Tuning a nanobody against a Micrarchaeota DNA-binding domain

An aspartate sits on one of the target's helices, within hydrogen-bonding reach of consecutive residues in a nanobody loop. Around it lie arginines, a tyrosine and a stretch of nonpolar side chains. The target is a double-stranded DNA-binding domain protein from Candidatus Micrarchaeota, possibly one domain of the full protein.

Target sequence: MSEEEELEQIKKKKLEAKKANEQLKATLRVALEEGAYNRIMNVAVANEELYLTAAKNVLVYYKRTGRKMNEVDLLSLLRAIKEQTETKTTITFHKK

Starting nanobody: EVQLVESGGGLVQAGGSLRLSCVASGINIGTSPMAWYRQPPGNERDWVATIASTSIDYADSVKGRFTVSRDNAKNTLYLQMNSLEPEDTATYYCWDFVRDIWGQGTLVTVSS

The predicted pose of the binder on its target:
């Protein structure tokens, strides 16, 4: 693989990742009410794992219901994810 | 051990009613998003309804006939099914969004 091909691959991967991230944000803006969107974007800055898990659940919710998730429902979702993480310590070690 | 256990299924005549229960154990379902799905014989699982902290949503085919509720003191999710039709015949499952777990299902058969 030539140096030019490696550089081109690296640029392509970076562009694809940026597009995927922007697409996720755009989809979340459609799937969430404004207050909830602002909340999950703050989560994205502070805790990527929590953000991605919450985002997955938001998209499933939207796909099924056709309804934007409001901030109260998002906060309840985030709380449930955090509680699962705290109660899964032993299970997490054995699951993979 | 985390489990969801559905019950309340059975044989009912068209126009009748049933109430299904989904009891959670090993977790507190609280206000976490939960859903009901159903799998008609020989078909894929279809979404029936979703309940979140403040929102409840239904598939068009059951809207007005089915009602979801929960009783947090009993850690239980309910599906009240009224005006049942033969097309409602299916195994009904509850699902926890966050934990990605399903119950074993309860069979509802609606006869004409």
């Amino acid at each position: 693989m030539s140096e030019e091909e490696e550089l081109e691959q690296i640029k392509k991967k970076k562009l694809e990742a940026k597009k995927a991230n922007e697409q996720l944000k755009a989809t979340l803006r459609v799937a969430l009410e404004e207050g909830a969107y602002n909340r999950i974007m703050n989560v994205a800055v502070a805790n990527e794992e929590l953000y991605l898990t919450a985002a997955k659940n938001v998209l499933v919710y939207y796909k099924r219901t056709g309804r934007k998730m409001n901030e109260v429902d998002l906060l309840s979702l985030l709380r449930a994810i955090k509680e699962q993480t705290e109660t899964k310590t032993t299970i997490t070690f054995h699951k993979k | 051990e985390v489990q969801l256990v559905e019950s309340g299924g059975g044989l009912v005549q068209a126009g009748g009613s049933l109430r299904l229960s989904c009891v959670a154990s090993g977790i507190n379902i609280g206000t976490s998003p939960m859903a009901w799905y159903r799998q008609p014989p020989g078909n894929e699982r279809d979404w029936v309804a979703t309940i979140a902290s403040t929102s409840i949503d239904y598939a068009d085919s059951v809207k007005g006939r089915f009602t979801v509720s929960r009783d947090n003191a009993k850690n239980t999710l309910y599906l009240q099914m009224n005006s049942l039709e033969p097309e409602d015949t299916a195994t009904y499952y509850c699902w926890d969004f966050v934990r990605d777990i399903w119950g074993q299902g309860t069979l509802v058969t609606v006869s004409s």

Every structure and binding effect here is inferred by computation, and none has been observed in an experiment. Residues are numbered sequentially along each chain, without an antibody numbering scheme. All mutations are in the binder, and each mutant is compared with the parent, the best design so far.

If D57->S is made in CDR2, does predicted binding suffer?

Result: Yes, it suffers badly, and the parent stays. Binder D57 forms a salt bridge with target R67 and rests against target T65. The mutant has no reliable bound structure, plausibly because serine lacks the negative charge that pairs with arginine.

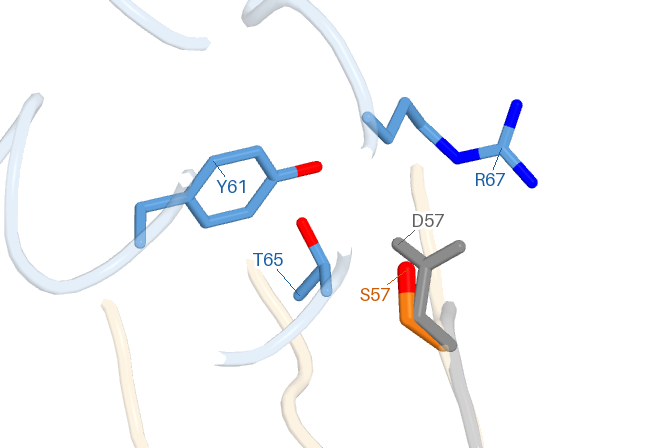
D57->S laid onto the parent's pose, with the old side chain gray, the new one orange, and target Y61, T65 and R67 blue. Here and below, any dashes link polar atoms that lie close in one sampled model; a bond that most other predictions lack is treated as absent in the text.

Claim: the D57->I mutant is a better predicted binder than the parent. Agree or disagree?

Result: Disagree; it is predicted to bind far worse and is dropped. Isoleucine could in principle cover target T65, but it offers target R67 no charge, and no dependable complex emerges. Nonpolar bulk seems a poor substitute for the salt bridge.

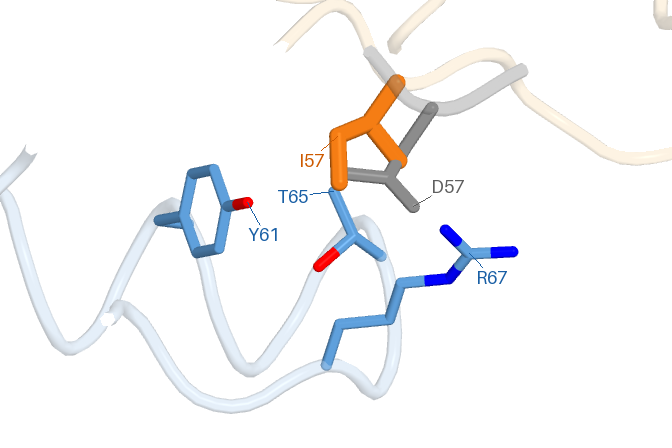
D57->I beside target Y61, T65 and R67.

Does T54->S, in CDR2, raise predicted binding?

Result: It doesn't; computed binding is flat, so T54 stays. Both residues hydrogen-bond to target N70 and D73 and touch target V72. Their shared hydroxyl and backbone appear to do the work, with little help from threonine's methyl group.

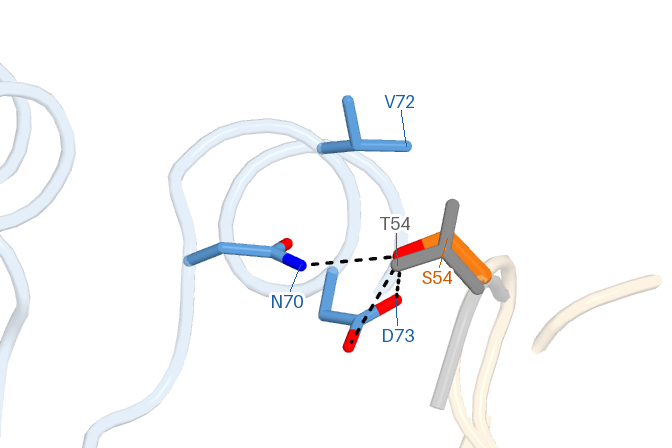
T54->S with target N70, V72 and D73.

If N28->T in CDR1 is combined with A52->L and S53->P in CDR2, does predicted binding suffer?

Result: No, it improves, and this mutant becomes the parent. Binder A52 touches only target D73, whereas the longer leucine also reaches target Y61, whose ring suits a nonpolar partner. Binder P53 lies against target D73 and S76, giving up serine's hydrogen bonds to them. Position 28 has no lasting contact before or after. Elsewhere, binder T31 loses its hydrogen bond to target S76, and binder T50 leaves target T65. Better packing may outweigh these losses, but this comparison cannot divide the credit.

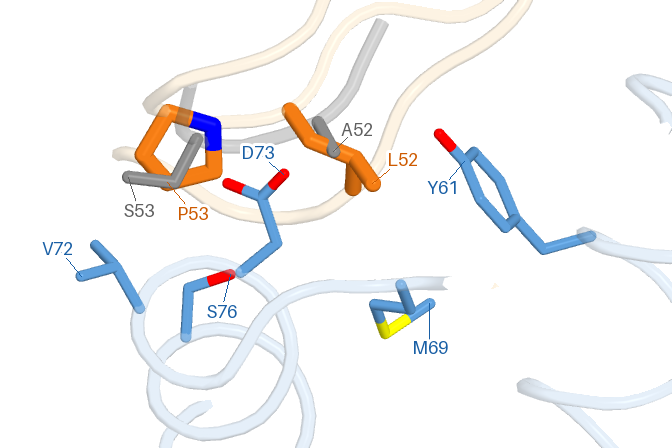
S53->P and A52->L among target Y61, M69, V72, D73 and S76.

Claim: the reversion L52->A gives a better predicted binder than the parent. Agree or disagree?

Result: Disagree; modelled binding is far worse, and L52 is kept. The mutant cannot be placed reliably, which suggests that leucine's reach to target Y61 matters. Alanine is workable in the starting design, so the need for leucine may depend on the accompanying changes, perhaps the neighbouring proline.

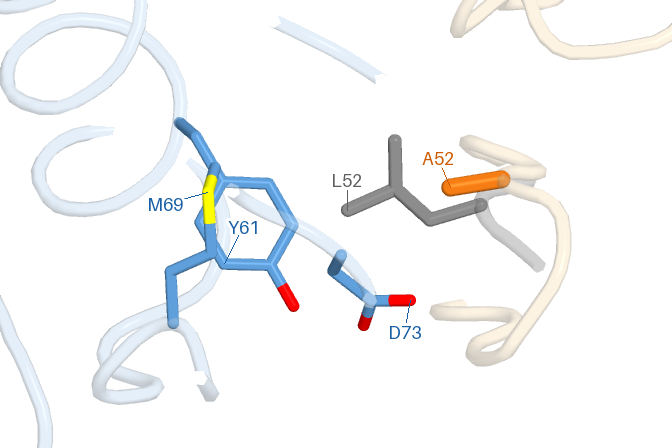
L52->A laid onto the parent's pose, near target Y61, M69 and D73.

Does S55->T, in CDR2, raise predicted binding?

Result: It does, and T55 is carried forward. Threonine keeps serine's hydrogen bond to target D73 and adds contact with target R67. Binder L52 also gains target M69, while binder Y37 stops leaning on target R64. The extra methyl may help seat the loop without sacrificing the hydroxyl.

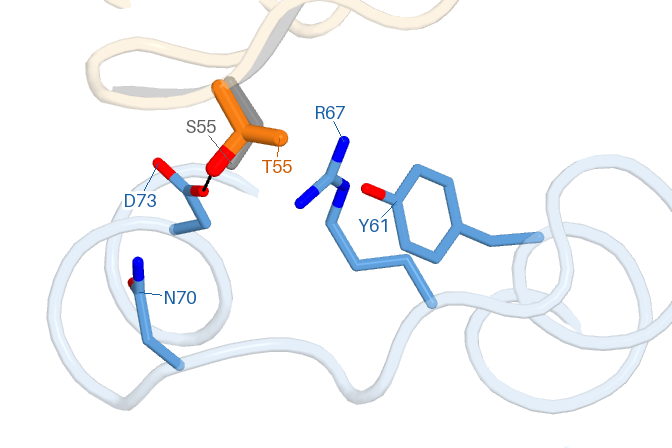
S55->T with target Y61, R67, N70 and D73.

If D57->M is made in this parent, does predicted binding suffer?

Result: Yes, severely, so D57 stays. The binder's aspartate now hydrogen-bonds to target Y61 as well as touching target T65 and pairing with target R67. Methionine yields no trustworthy complex, probably because a flexible, neutral chain cannot replace those polar interactions.

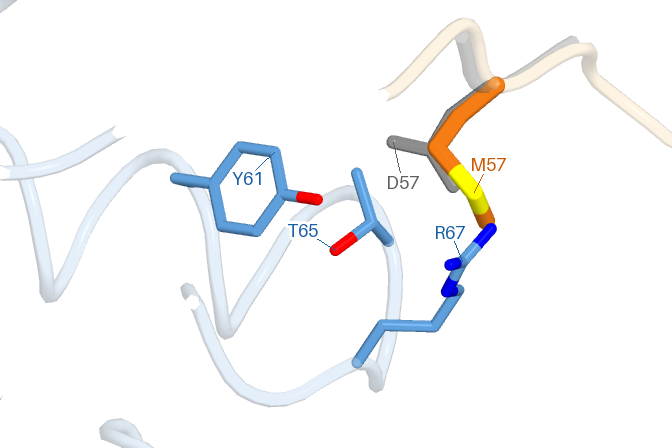
D57->M beside target Y61, T65 and R67.

Claim: L52->F and P53->F in CDR2, with V98->T in CDR3, make a better predicted binder. Agree or disagree?

Result: Disagree; computed binding is far worse, and all three are dropped. Binder F52 touches the same target residues as leucine. Binder F53 trades proline's packing against target D73 and S76 for contact with target V72 and a backbone hydrogen bond to D73. Binder T98 leaves the nonpolar target A80 and I81 to hydrogen-bond with target Q84. Despite some gains elsewhere, binder W47 loses target R64, and binder R99 loses its salt bridge to target E83. Two large rings may shift the fit, or threonine may suit its patch poorly, but no single mutation can be blamed.

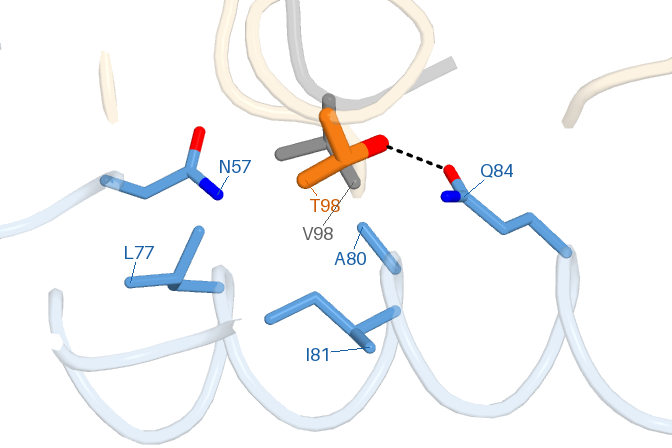
V98->T among target N57, L77, A80, I81 and Q84.

Does T55->Y raise predicted binding?

Result: It doesn't; it lowers it sharply, and the parent stands. Binder T55 fits against target R67 while bonding to target D73, and the mutant finds no convincing placement. Tyrosine also has a hydroxyl, but carries it on a ring that is probably too long for this space.

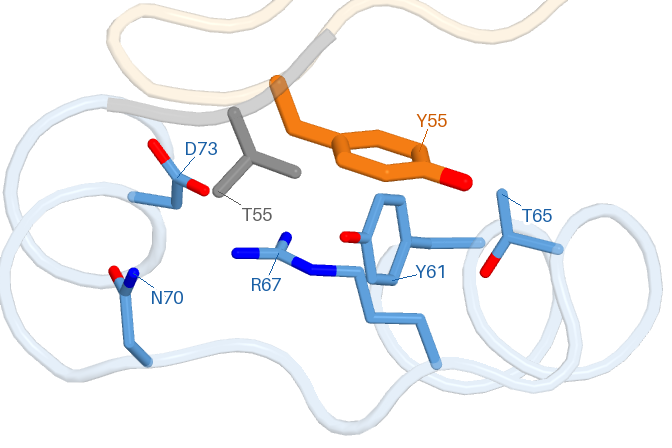
T55->Y with target Y61, T65, R67, N70 and D73.

If T55->M in CDR2 and R99->H in CDR3 are made together, does predicted binding suffer?

Result: Yes, greatly, and neither is kept. Methionine lacks the hydroxyl that binder T55 offers target D73. Histidine is shorter than binder R99 and mostly neutral, so it is unlikely to reproduce the salt bridge to target E83. With two mutations and no reliable structure, either or both could be responsible.

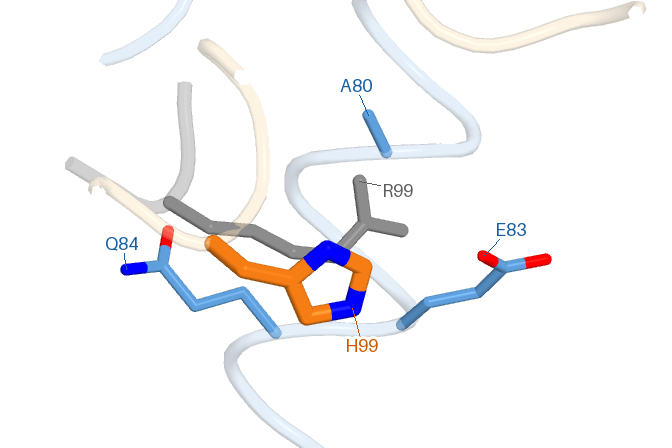
R99->H laid onto the parent's pose, near target A80, E83 and Q84.

Claim: T31->S in CDR1 with L52->N in CDR2 gives a better predicted binder. Agree or disagree?

Result: Disagree; it is expected to bind far worse and is set aside. Binder T31 only grazes target S76, while binder L52 nestles against target Y61, M69 and D73. Polar asparagine in that largely nonpolar spot is the likelier cause, though the mutant's placement is uncertain and neither mutation is tested alone.

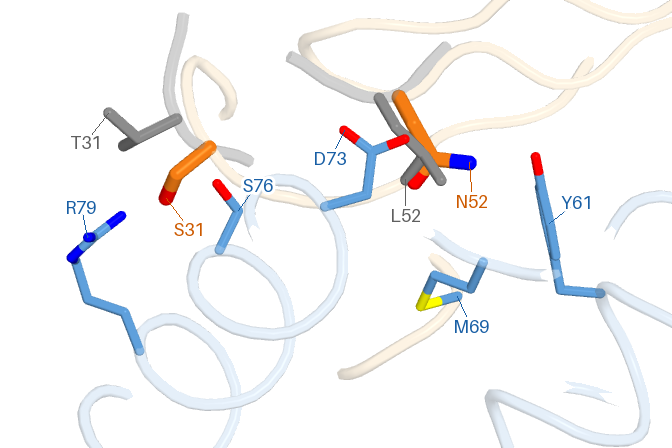
L52->N and T31->S with target Y61, M69, D73, S76 and R79.

Does R99->F raise predicted binding?

Result: It doesn't; it lowers it, so R99 stays. Phenylalanine keeps the contact with target Q84 but cannot form arginine's salt bridge to target E83, and binder L52 loses target M69. Binder T31 gains hydrogen bonds to target S76 and binder F97 meets target V60, but these apparently do not compensate.

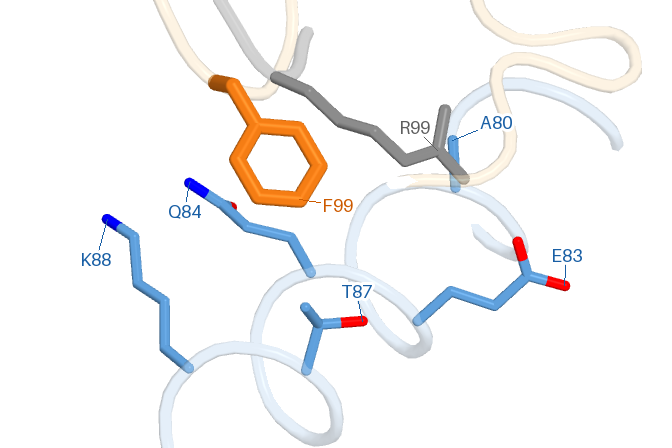
R99->F among target A80, E83, Q84, T87 and K88.

If P33->K in CDR1 is paired with D57->S, does predicted binding suffer?

Result: Yes, heavily, and the parent is unchanged. Lysine puts a charge where binder P33 touches the nonpolar target L77, and serine removes the charged partner of target R67. No dependable complex results. Since D57->S alone is very damaging in the starting design, this says little about lysine.

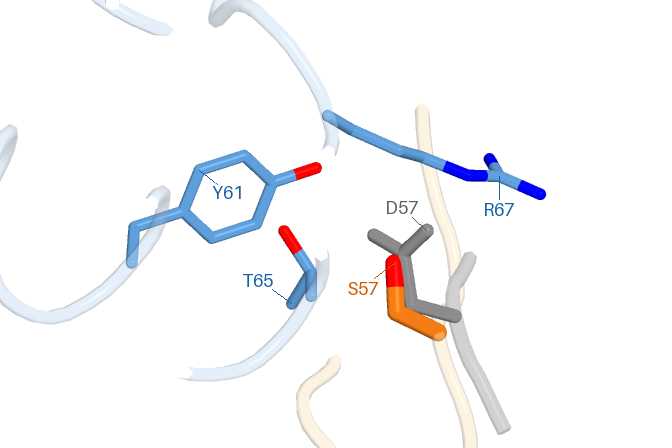
D57->S in the double mutant, beside target Y61, T65 and R67.

Claim: F97->Q, in CDR3, makes a better predicted binder than the parent. Agree or disagree?

Result: Agree, it is predicted to bind better and becomes the parent. Binder F97 only brushes target N57 and L77, whereas glutamine hydrogen-bonds to both the side chain and the backbone of target N57. An amide with definite partners seems worth more than a loosely seated ring, even though binder L52 loses contact with target M69.

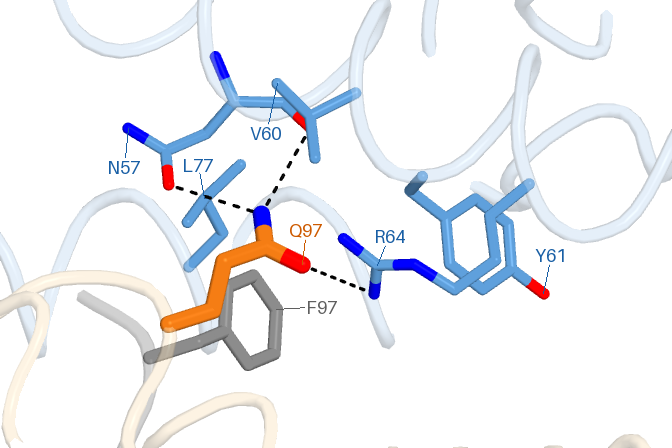
F97->Q with target N57, V60, Y61, R64 and L77.

Do T31->I and P33->L, both in CDR1, raise predicted binding?

Result: They do, and both are carried forward. Binder I31 keeps threonine's contact with target R79 and adds target A80. At position 33, proline's contact with target L77 gives way to leucine's with target Y61. The larger nonpolar side chains plausibly bury more surface, though their separate shares are unknown.

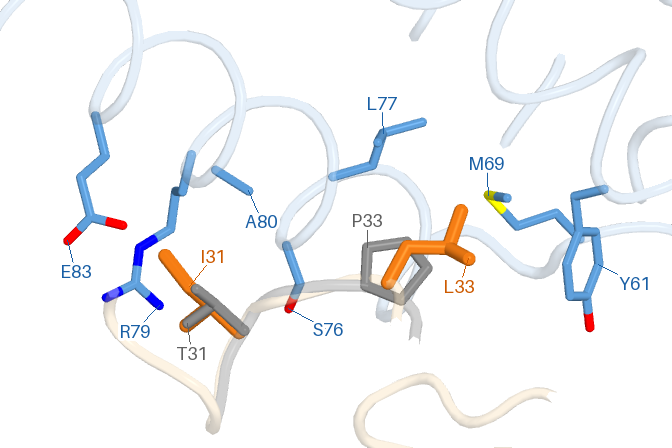
T31->I and P33->L among target Y61, M69, S76, L77, R79, A80 and E83.

If the reversion T55->S is made, does predicted binding suffer?

Result: No, it holds about steady, and the parent keeps T55. Serine retains the hydrogen bond to target D73 but loses threonine's bond to target Y61 and its contact with target R67. The contacts do not explain why threonine's earlier advantage fades here.

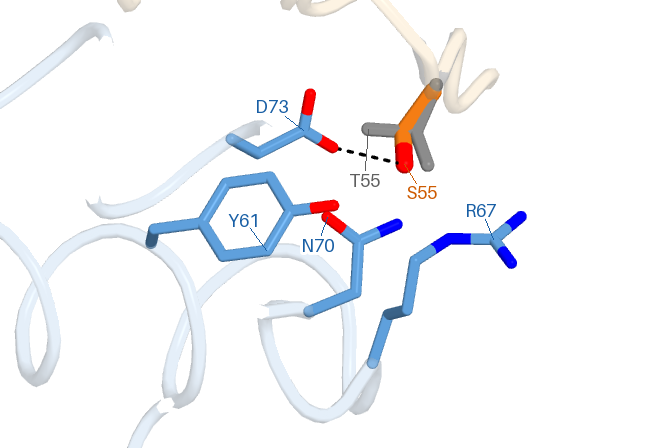
T55->S with target Y61, R67, N70 and D73.

The best design overall carries N28->T, T31->I, P33->L, A52->L, S53->P, S55->T and F97->Q. It is predicted to bind far better than the starting nanobody, and its interface is modelled with confidence.

Final nanobody: EVQLVESGGGLVQAGGSLRLSCVASGITIGISLMAWYRQPPGNERDWVATILPTTIDYADSVKGRFTVSRDNAKNTLYLQMNSLEPEDTATYYCWDQVRDIWGQGTLVTVSS

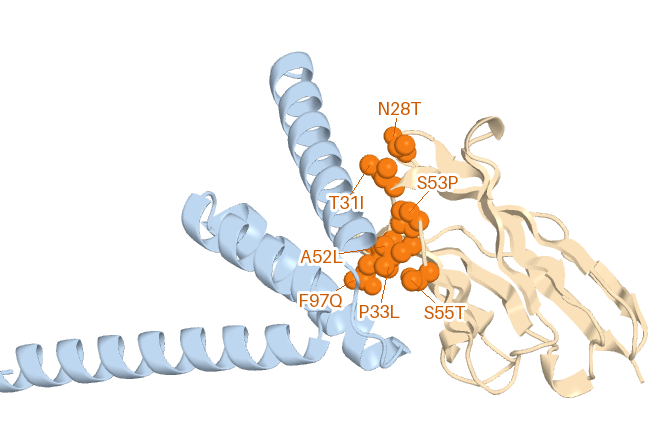
The whole final complex, with the target pale blue, the binder pale orange, and side chains that differ from the start as orange spheres.

What does this target want from a binder? The predictions favor an interface anchored on CDR2. Binder position 57 calls for aspartate, facing target R67 and Y61. Positions 54 and 55 suit small hydroxyl side chains, threonine or serine, directed at target D73. Leucine at 52, alongside proline at 53, covers target Y61 and M69.

Around that core, the predictions favor the nonpolar binder pair I31 and L33, and glutamine at 97 to bond with target N57. Binder V98 lies against target I81 and Q84. Arginine is preferred to phenylalanine at 99, although in the final model it contacts only target Q84, and target E83 bonds to binder T28 instead. The framework residues Y37 and W47 meet target R64 but are untested.

The changes to avoid, by these predictions, are a neutral residue at binder position 57, alanine at 52 in the remodelled loop, and a bulky side chain at 55. Asparagine at 52 and paired aromatic rings at 52 and 53 also deserve caution, though they are tried only alongside other mutations.